Engineer: The target is an Impact N-terminal domain-containing protein from Mycoplasmopsis, possibly just one domain of it, and the binder is a nanobody.

Target sequence: MFITKELIVKKSRFVSHLIDLSHMKIENVNAEVKSIINNFKIKNKKASHVVYGFIYNKNNTEIIGFSDDKEPKNTAGKPIYELLKLKNKNNLLIVIVRFYGGIKLGSGGLIKAYRQSANLLFSE

Starting nanobody: QLQLVESGGGLVQAGGSLRLSCTASGSASAMGWFRQGPGKEREFVAVIIITAGVTYYVDSVKGRFTISRDNAKNTLYLQMNSLKSEDTAVYYCAASTLRGSPRPYWGKGTRVTVSS

Predicted complex (target, then binder):
């Protein structure tokens, strides 16, 4: 499963991507996520940030991770991860690529923007 | 509504090659391939995330399959080399769009049979 959505907030562009992890082996998931994120960064050098959050759950073993990628601590990756938990989602990675638009959002604004950007992946 | 038409499936000997095509009726933000073998669930094969320029493959096809796209023709390709009997499946094109439903659009599928 792969889904991509776009959100614009105060001229910043947030492009969210939903990536299915269910085909990954439990021993490989962290390394595969790191490889995916690195590929996003290499392909999007003009992006201001490449953030992510994921939950992987197989055989009663849960592995989670998130990253702000130089956004202020816990303003991007953690909101994405928390949305996955709130929606009871498993075996999914969300990657959000942000292109800074020249207008600062503040920490509260960033949390809301990243959560809203991730939420588009599940909204009709 | 985005429509997807696959082609290029057929019978091929193990070790051989085949190229699948998928033409989309409009713009997509991501396009990819899934496959369903006999008695199995549909599984991910490869994707191009068009908005990010990122490709990703399932481990079992890395180094053998190459996904690519012709932007002018809205056509996705899957070049399949060094084919194995376990690659036998119906191959489905899938796509997503930046706006509208979060559910992916699916093609009807094209059958690939790899004989030993």
């Amino acid at each position: 499963m792969f889904i991509t959505k776009e959100l614009i907030v105060k001229k910043s562009r947030f492009v969210s991507h939903l990536i299915d992890l269910s085909h990954m082996k439990i021993e490989n998931v962290n390394a595969e996520v790191k490889s995916i994120i690195n590929n996003f960064k290499i392909k999007n050098k003009k992006a201001s940030h490449v953030v992510y959050g994921f939950i992987y759950n197989k055989n009663n073993t849960e592995i989670i991770g998130f990253s702000d990628d130089k956004e202020p601590k816990n303003t991007a990756g953690k909101p994405i991860y928390e949305l996955l938990k709130l929606k009871n989602k498993n075996n999914l990675l969300i990657v959000i690529v942000r292109f800074y638009g020249g207008i600062k959002l503040g920490s509260g604004g960033l949390i809301k923007a990243y959560r809203q950007s991730a939420n588009l992946l599940f909204s009709e | 509504q985005l429509q997807l038409v696959e082609s290029g499936g057929g019978l091929v000997q193990a070790g051989g090659s085949l190229r699948l095509s998928c033409t989309a009726s409009g713009s997509a933000s991501a396009m990819g391939w899934f496959r369903q073998g006999p008695g199995k669930e549909r599984e991910f094969v490869a994707v191009i995330i068009i908005t990010a320029g990122v490709t990703y493959y399932v481990d079992s096809v890395k180094g053998r399959f190459t996904i690519s796209r012709d932007n002018a023709k809205n056509t996705l390709y899957l070049q399949m080399n060094s084919l194995k009997s376990e690659d036998t499946a119906v191959y489905y094109c899938a796509a997503s769009t930046l706006r509208g439903s979060p559910r992916p659009y699916w093609g009807k599928g094209t059958r690939v049979t790899v004989s030993s």

Where is the site?

Analyst: It spans the target's N-terminal stretch from F2 to E6, nearby helix residues including H23, N39, F40 and K43, and the C-terminal tail. Numbering runs sequentially along each chain, with no antibody scheme. Every structure here, like every gain or loss, is a computational estimate rather than a measurement.

Engineer: The first step makes two binder substitutions, V54L and R99Y. Is affinity enhanced?

Analyst: Yes, predicted affinity is enhanced, and this becomes the working design. L54 keeps valine's contacts with target N39, F40 and K43. Where R99 only grazed target K5, Y99 makes a backbone hydrogen bond to it and both packs against and hydrogen-bonds to target E6. That suggests a better grip on the strand, though either substitution could be responsible.

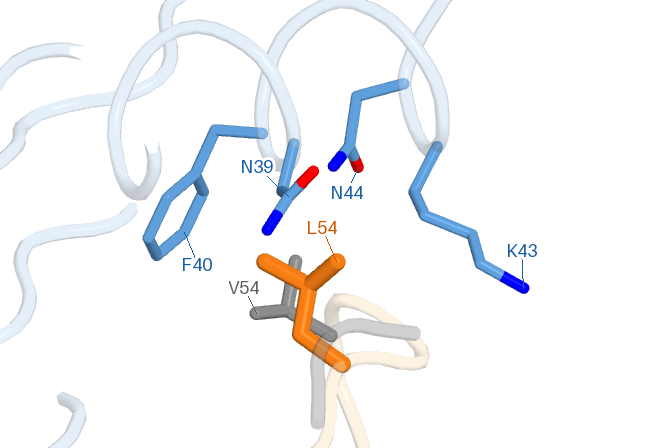
V54L beside target N39, F40 and K43, with the old side chain gray, the new orange and target residues blue. The close-ups each come from a single predicted structure, whose polar contacts are dashed; the description keeps to bonds found in a majority of the models.

Engineer: Judge L98I: does binding drop?

Analyst: Yes, predicted binding drops sharply, so leucine stays. L98 lies against target T4 and K5, whereas isoleucine shifts to K5 and E6, and binder S29 loses its hydrogen bond to the T4 backbone. Branching nearer the backbone may fit this strand poorly.

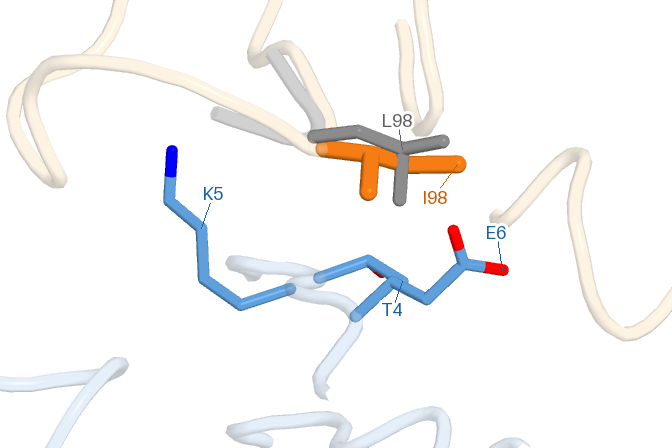
L98I beside target T4, K5 and E6.

Engineer: Would G53R with S96L compromise the hold?

Analyst: Yes, probably severely, and no reliable pose emerges. G53 sat at the fringe of target K43, while S96 touched target I3 and hydrogen-bonded to the T4 backbone. Both replacements add bulk, but crowding is only a guess.

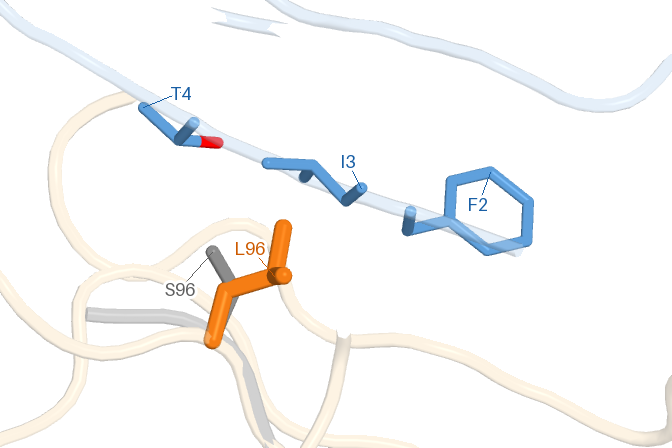
S96L, overlaid on the earlier pose, beside target F2, I3 and T4.

Engineer: Does I49N with P102Y lose or gain affinity?

Analyst: It loses predicted affinity. N49 hydrogen-bonds to target T4 and H17, which isoleucine hardly reached. Y102 keeps proline's contacts with the target's tail, adding E124 and a backbone bond with S123. However, binder F34, Y56 and V58 lose packing on target M1, I36 and H23 respectively, which may outweigh the new bonds.

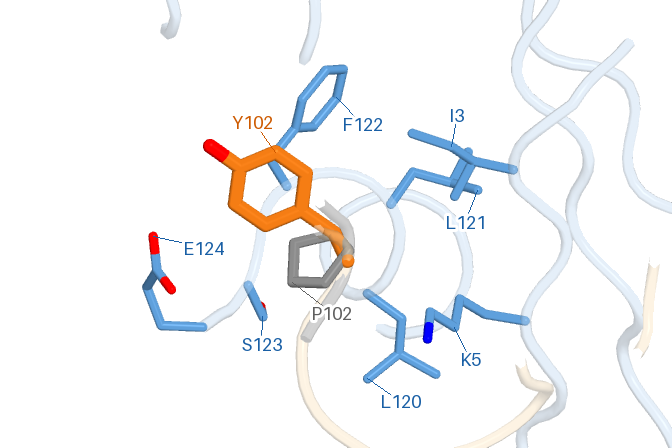
P102Y beside target I3, K5 and L120 through E124.

Engineer: Choose a label for S96L with P102L: beneficial, detrimental or neutral.

Analyst: Strongly detrimental in the prediction, with no dependable placement of the binder. Leucine removes the hydroxyl at 96, beside target I3 and T4, and replaces the proline resting on target L121 through S123. Both variants containing S96L fare badly, but neither isolates it.

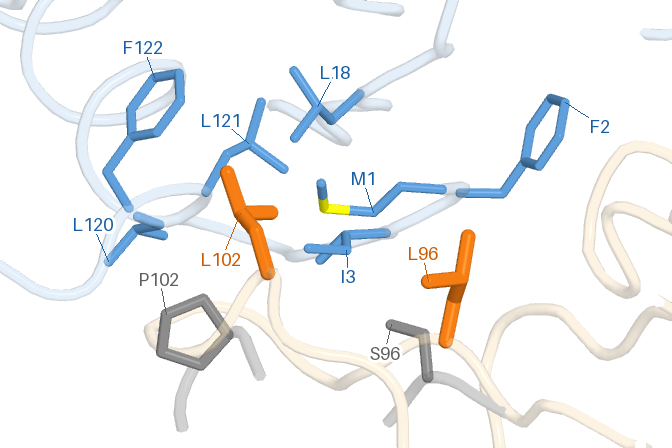
P102L and S96L, overlaid on the earlier pose, near target I3, L121 and F122.

Engineer: Does A52H with P102F improve on the working design?

Analyst: No, expected affinity is greatly diminished, and the pose is uncertain. A52 rested on target F40, and P102 on the target's tail. The larger rings may be hard to accommodate, but there are no trustworthy new contacts to confirm that.

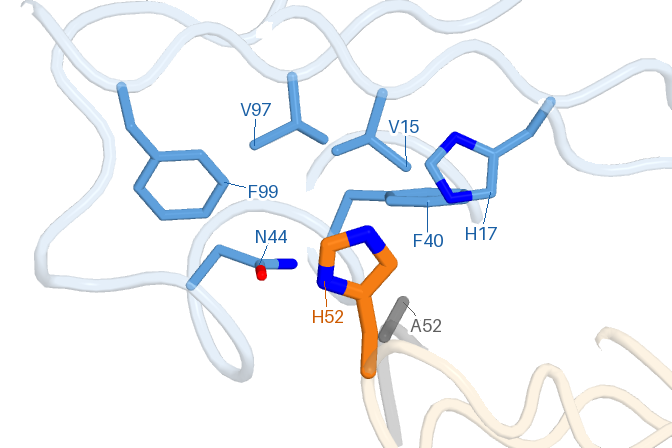
A52H near target H17, F40 and N44.

Engineer: Does binding drop with S29F?

Analyst: Yes, computed binding drops steeply, leaving no convincing pose. S29 touched target T4 and hydrogen-bonded to its backbone. Phenylalanine is much larger and has no hydroxyl, so this spot seems to suit a small polar residue.

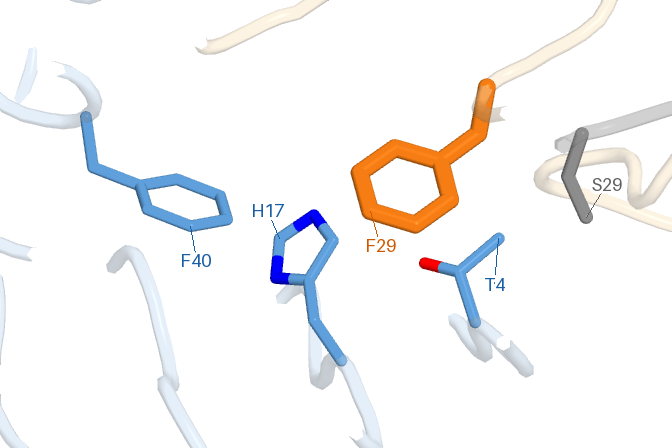
S29F near target T4, H17 and F40.

Engineer: Would T51S with L54V weaken the hold?

Analyst: Yes, it is predicted to. Without threonine's methyl group, S51 scarcely reaches target T4, and binder S29 loses its bond there too. V54 meets the same helix residues as leucine. Looser packing around T4 is a plausible cause, although the two effects cannot be separated.

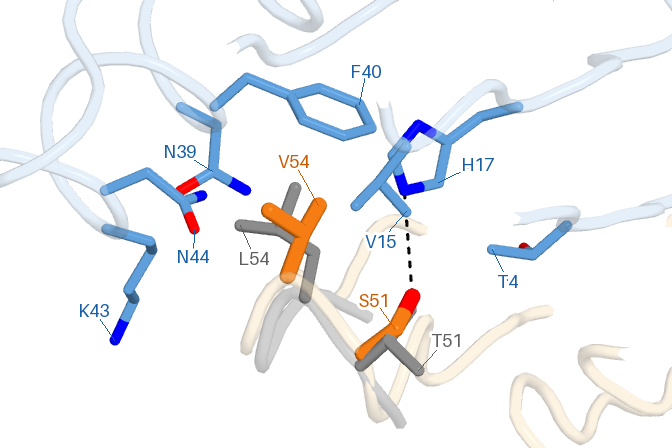
L54V and T51S near target T4, H17, N39, F40 and K43.

Engineer: Is A52S with L54S a gain or a loss?

Analyst: A large predicted loss, without a credible bound arrangement. A52 and L54 both leaned on target F40, with L54 also reaching N39 and K43. Serines would presumably cover that aromatic patch poorly.

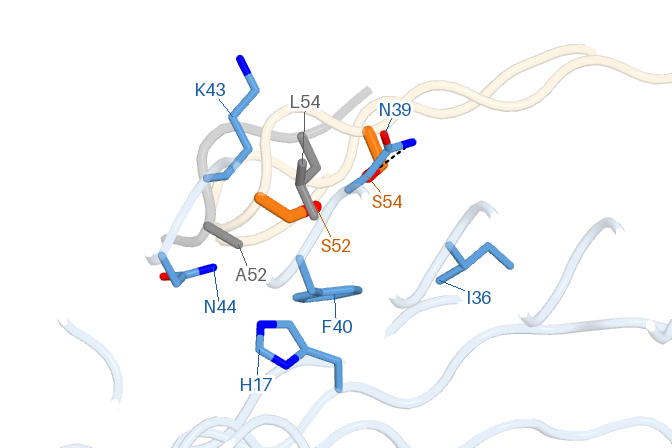
A52S and L54S near target N39, F40 and K43.

Engineer: Which label fits P102S?

Analyst: Beneficial, by prediction, and it joins the working design. Serine keeps proline's tail contacts, reaches target I3, and hydrogen-bonds to the backbone of target L121 and S123. Unlike proline, it offers a hydroxyl and a backbone NH, which probably suit this exposed main chain. Binder R103 also gains a salt bridge with target E124.

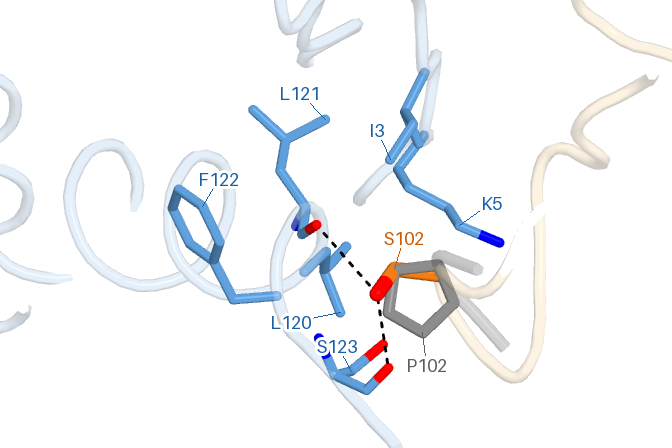
P102S beside target I3, L121, F122 and S123.

Engineer: With S102 in place, does L98I enhance affinity?

Analyst: No, modelled affinity is again much diminished. Isoleucine still touches target K5 and E6, but gives up leucine's packing on T4 and its backbone bond with E6. The same result in two backgrounds suggests that shape matters here beyond hydrophobicity.

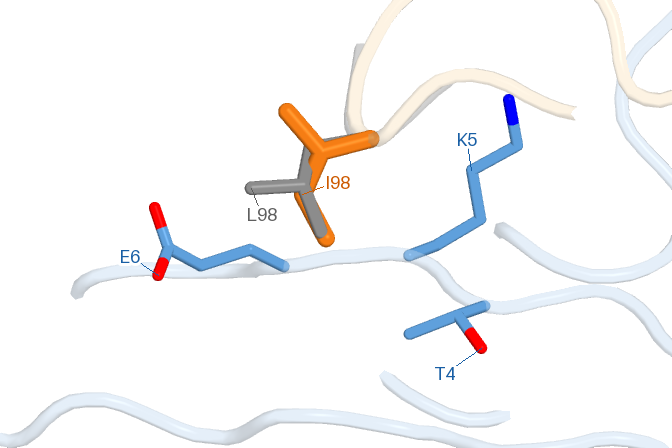
L98I against target T4, K5 and E6.

Engineer: Judge S96D: does binding fall?

Analyst: Yes, it falls in the prediction. Aspartate retains serine's contacts with target I3 and T4 and adds a salt bridge to K5. Yet binder Y99 and G100 lose their backbone bonds to K5, and S29 its bond to T4. The charge pair apparently fails to repay that disruption.

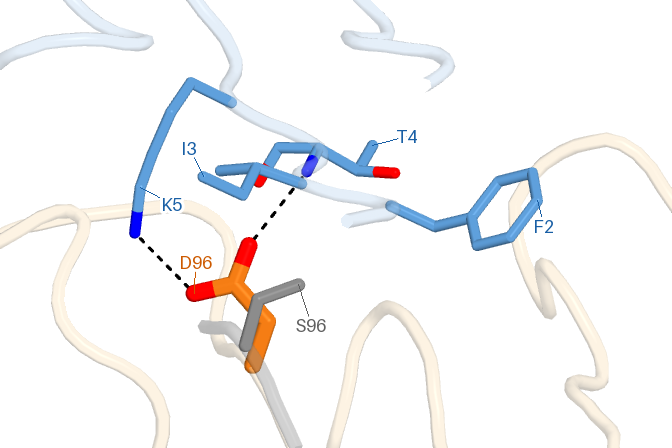
S96D beside target F2 through K5.

Engineer: Would A30N with S96V compromise the hold?

Analyst: Unlikely; the hold is predicted to tighten, and both are carried forward. A30 only brushed the target, whereas N30 hydrogen-bonds to the backbone of F2 and T4, bonds to the T4 side chain and packs against I3. V96 keeps the I3 contact but loses serine's bond to T4. Asparagine may take over the polar role while valine supplies nonpolar packing, though neither appears alone.

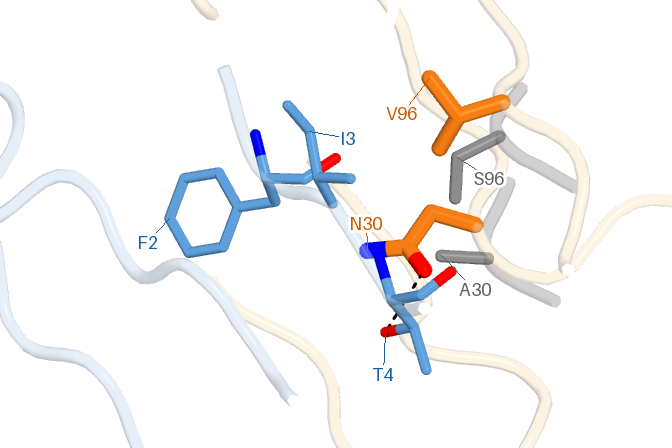
S96V and A30N beside target F2, I3 and T4.

Engineer: Does Y56R with V96Y lose or gain affinity?

Analyst: It loses a great deal of computed affinity. R56 keeps tyrosine's contacts with target F2 and M24 and adds a salt bridge to E32, while Y96 still meets target I3. But binder N30, F34 and L54 lose packing on target I3, M1 and N39 respectively, perhaps because the binder shifts to fit the new side chains.

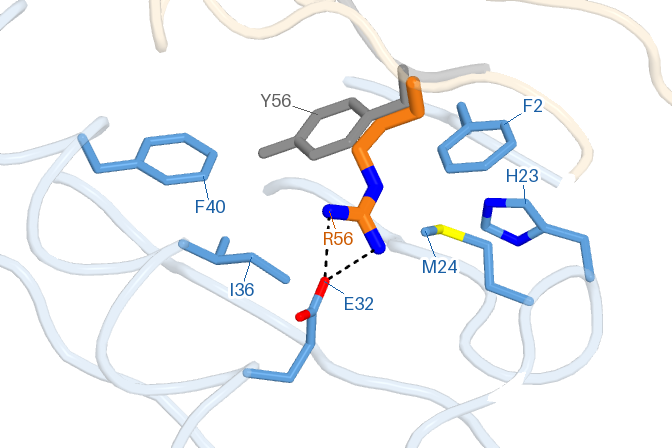
Y56R near target F2, M24 and E32.

Engineer: How would you label S101G with S102G?

Analyst: Highly detrimental, as predicted, with the pose left unresolved. S101 made a backbone bond to target K5, and S102 bonded to the target's tail. Adjacent glycines remove both hydroxyls and probably make the loop too flexible.

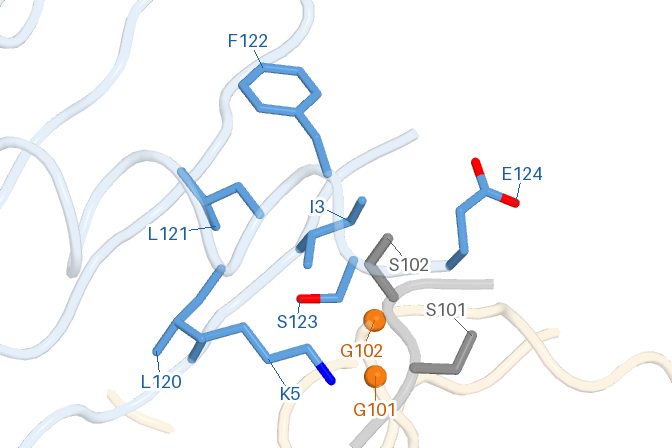
S102G and S101G, overlaid on the earlier pose, near target K5, L121 and S123.

Engineer: Is affinity enhanced by S101G with S102L?

Analyst: No, it is predicted to be far lower. G101 preserves the backbone bond to target K5. L102 touches more of the target's tail than serine but loses the hydrogen bonds to L121 and S123. Packing seems a poor replacement for them, though glycine may contribute to the loss.

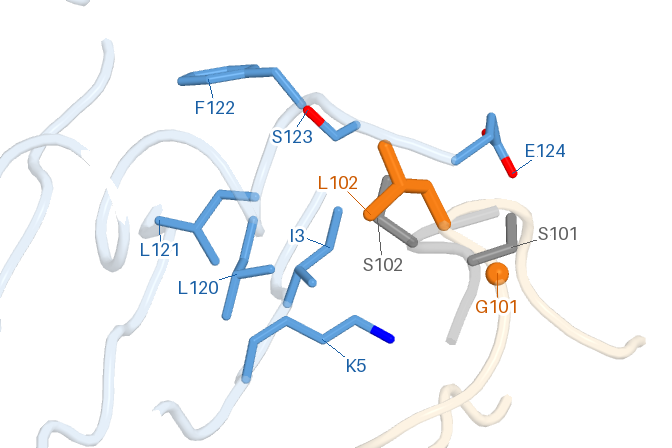
S102L and S101G near target I3, K5 and L120 through E124.

Engineer: Does binding drop on restoring two starting residues, with Y99R and S102P?

Analyst: Yes, expected binding drops. R99 keeps the backbone bond to target K5 and trades tyrosine's packing and hydrogen bond with target E6 for a salt bridge. P102 touches the tail without bonding to it. The earlier gain from P102S alone suggests that proline explains at least part of this.

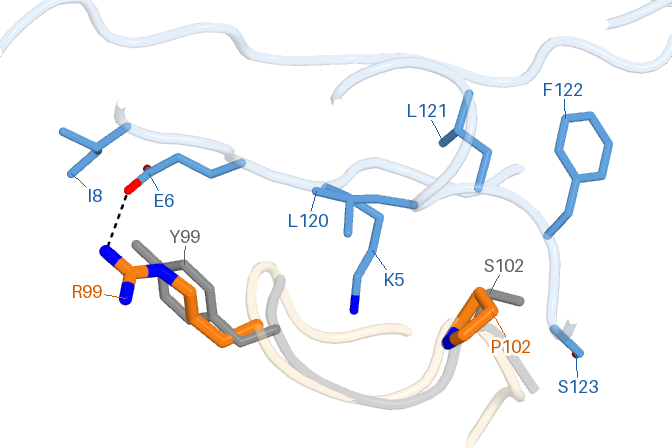
S102P and Y99R near target K5, E6, L121 and S123.

Engineer: Would T51A with Y56H loosen the hold?

Analyst: Yes, the modelled hold loosens. A51 gives up threonine's packing on target T4, while H56 still meets target F2 and M24 with a smaller, more polar ring. Binder S102 also swaps a bond to the target's S123 backbone for one to L120. Either substitution could be at fault.

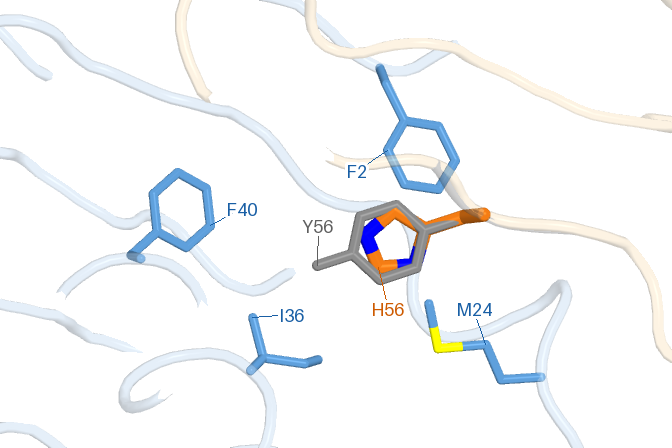
Y56H near target F2, M24, I36 and F40.

Engineer: Does Y56I with L98H gain or lose?

Analyst: It loses heavily in predicted affinity. I56 retains contact with target F2 and M24, but H98 only skims target T4, K5 and E6, where leucine sat snugly. Binder N30, T51 and L54 lose packing too. This fits a preference for leucine at 98, without clearing Y56I.

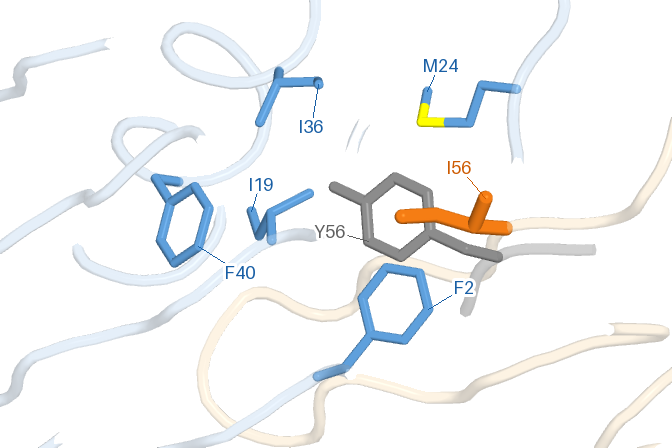
Y56I near target F2, I19 and M24.

Engineer: Which design comes out best overall?

Analyst: The one carrying A30N, V54L, S96V, R99Y and P102S. It is predicted to bind far better than the start, with a confidently modelled interface.

Its sequence: QLQLVESGGGLVQAGGSLRLSCTASGSASNMGWFRQGPGKEREFVAVIIITAGLTYYVDSVKGRFTISRDNAKNTLYLQMNSLKSEDTAVYYCAAVTLYGSSRPYWGKGTRVTVSS

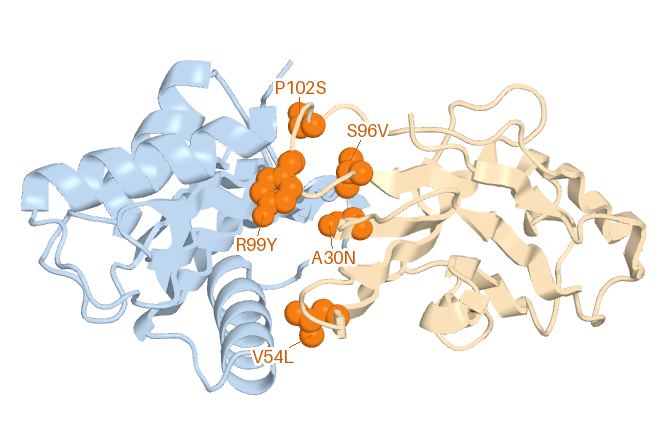
The final complex, with the target pale blue, the binder pale orange and side chains differing from the start as orange spheres.

Engineer: What does this target want from a binder?

Analyst: The predictions favor hydrogen bonds to both ends of the target chain. At the N-terminal stretch, compact polar S29 and N30 bond to the target's backbone, while the binder's backbone from 97 through 101 engages target K5. At the tail, serine at binder 102 does best of the residues tried.

They also favor closely fitted packing around those bonds: leucine at 98 along the strand, V96 on target I3, T51 on target T4, Y99 on target E6, aromatic Y56 on target F2 and M24, and nonpolar A52 and L54 on target F40. Support is firmest for S29, L98 and S102, where single substitutions isolate the effect.

They disfavor phenylalanine at 29, isoleucine at 98 and aspartate at 96. Less certainly, because those substitutions come in pairs, they disfavor bulk at 96 or 102, glycine at 101 and trimming T51. A new salt bridge is not expected to help when it costs existing hydrogen bonds or packing.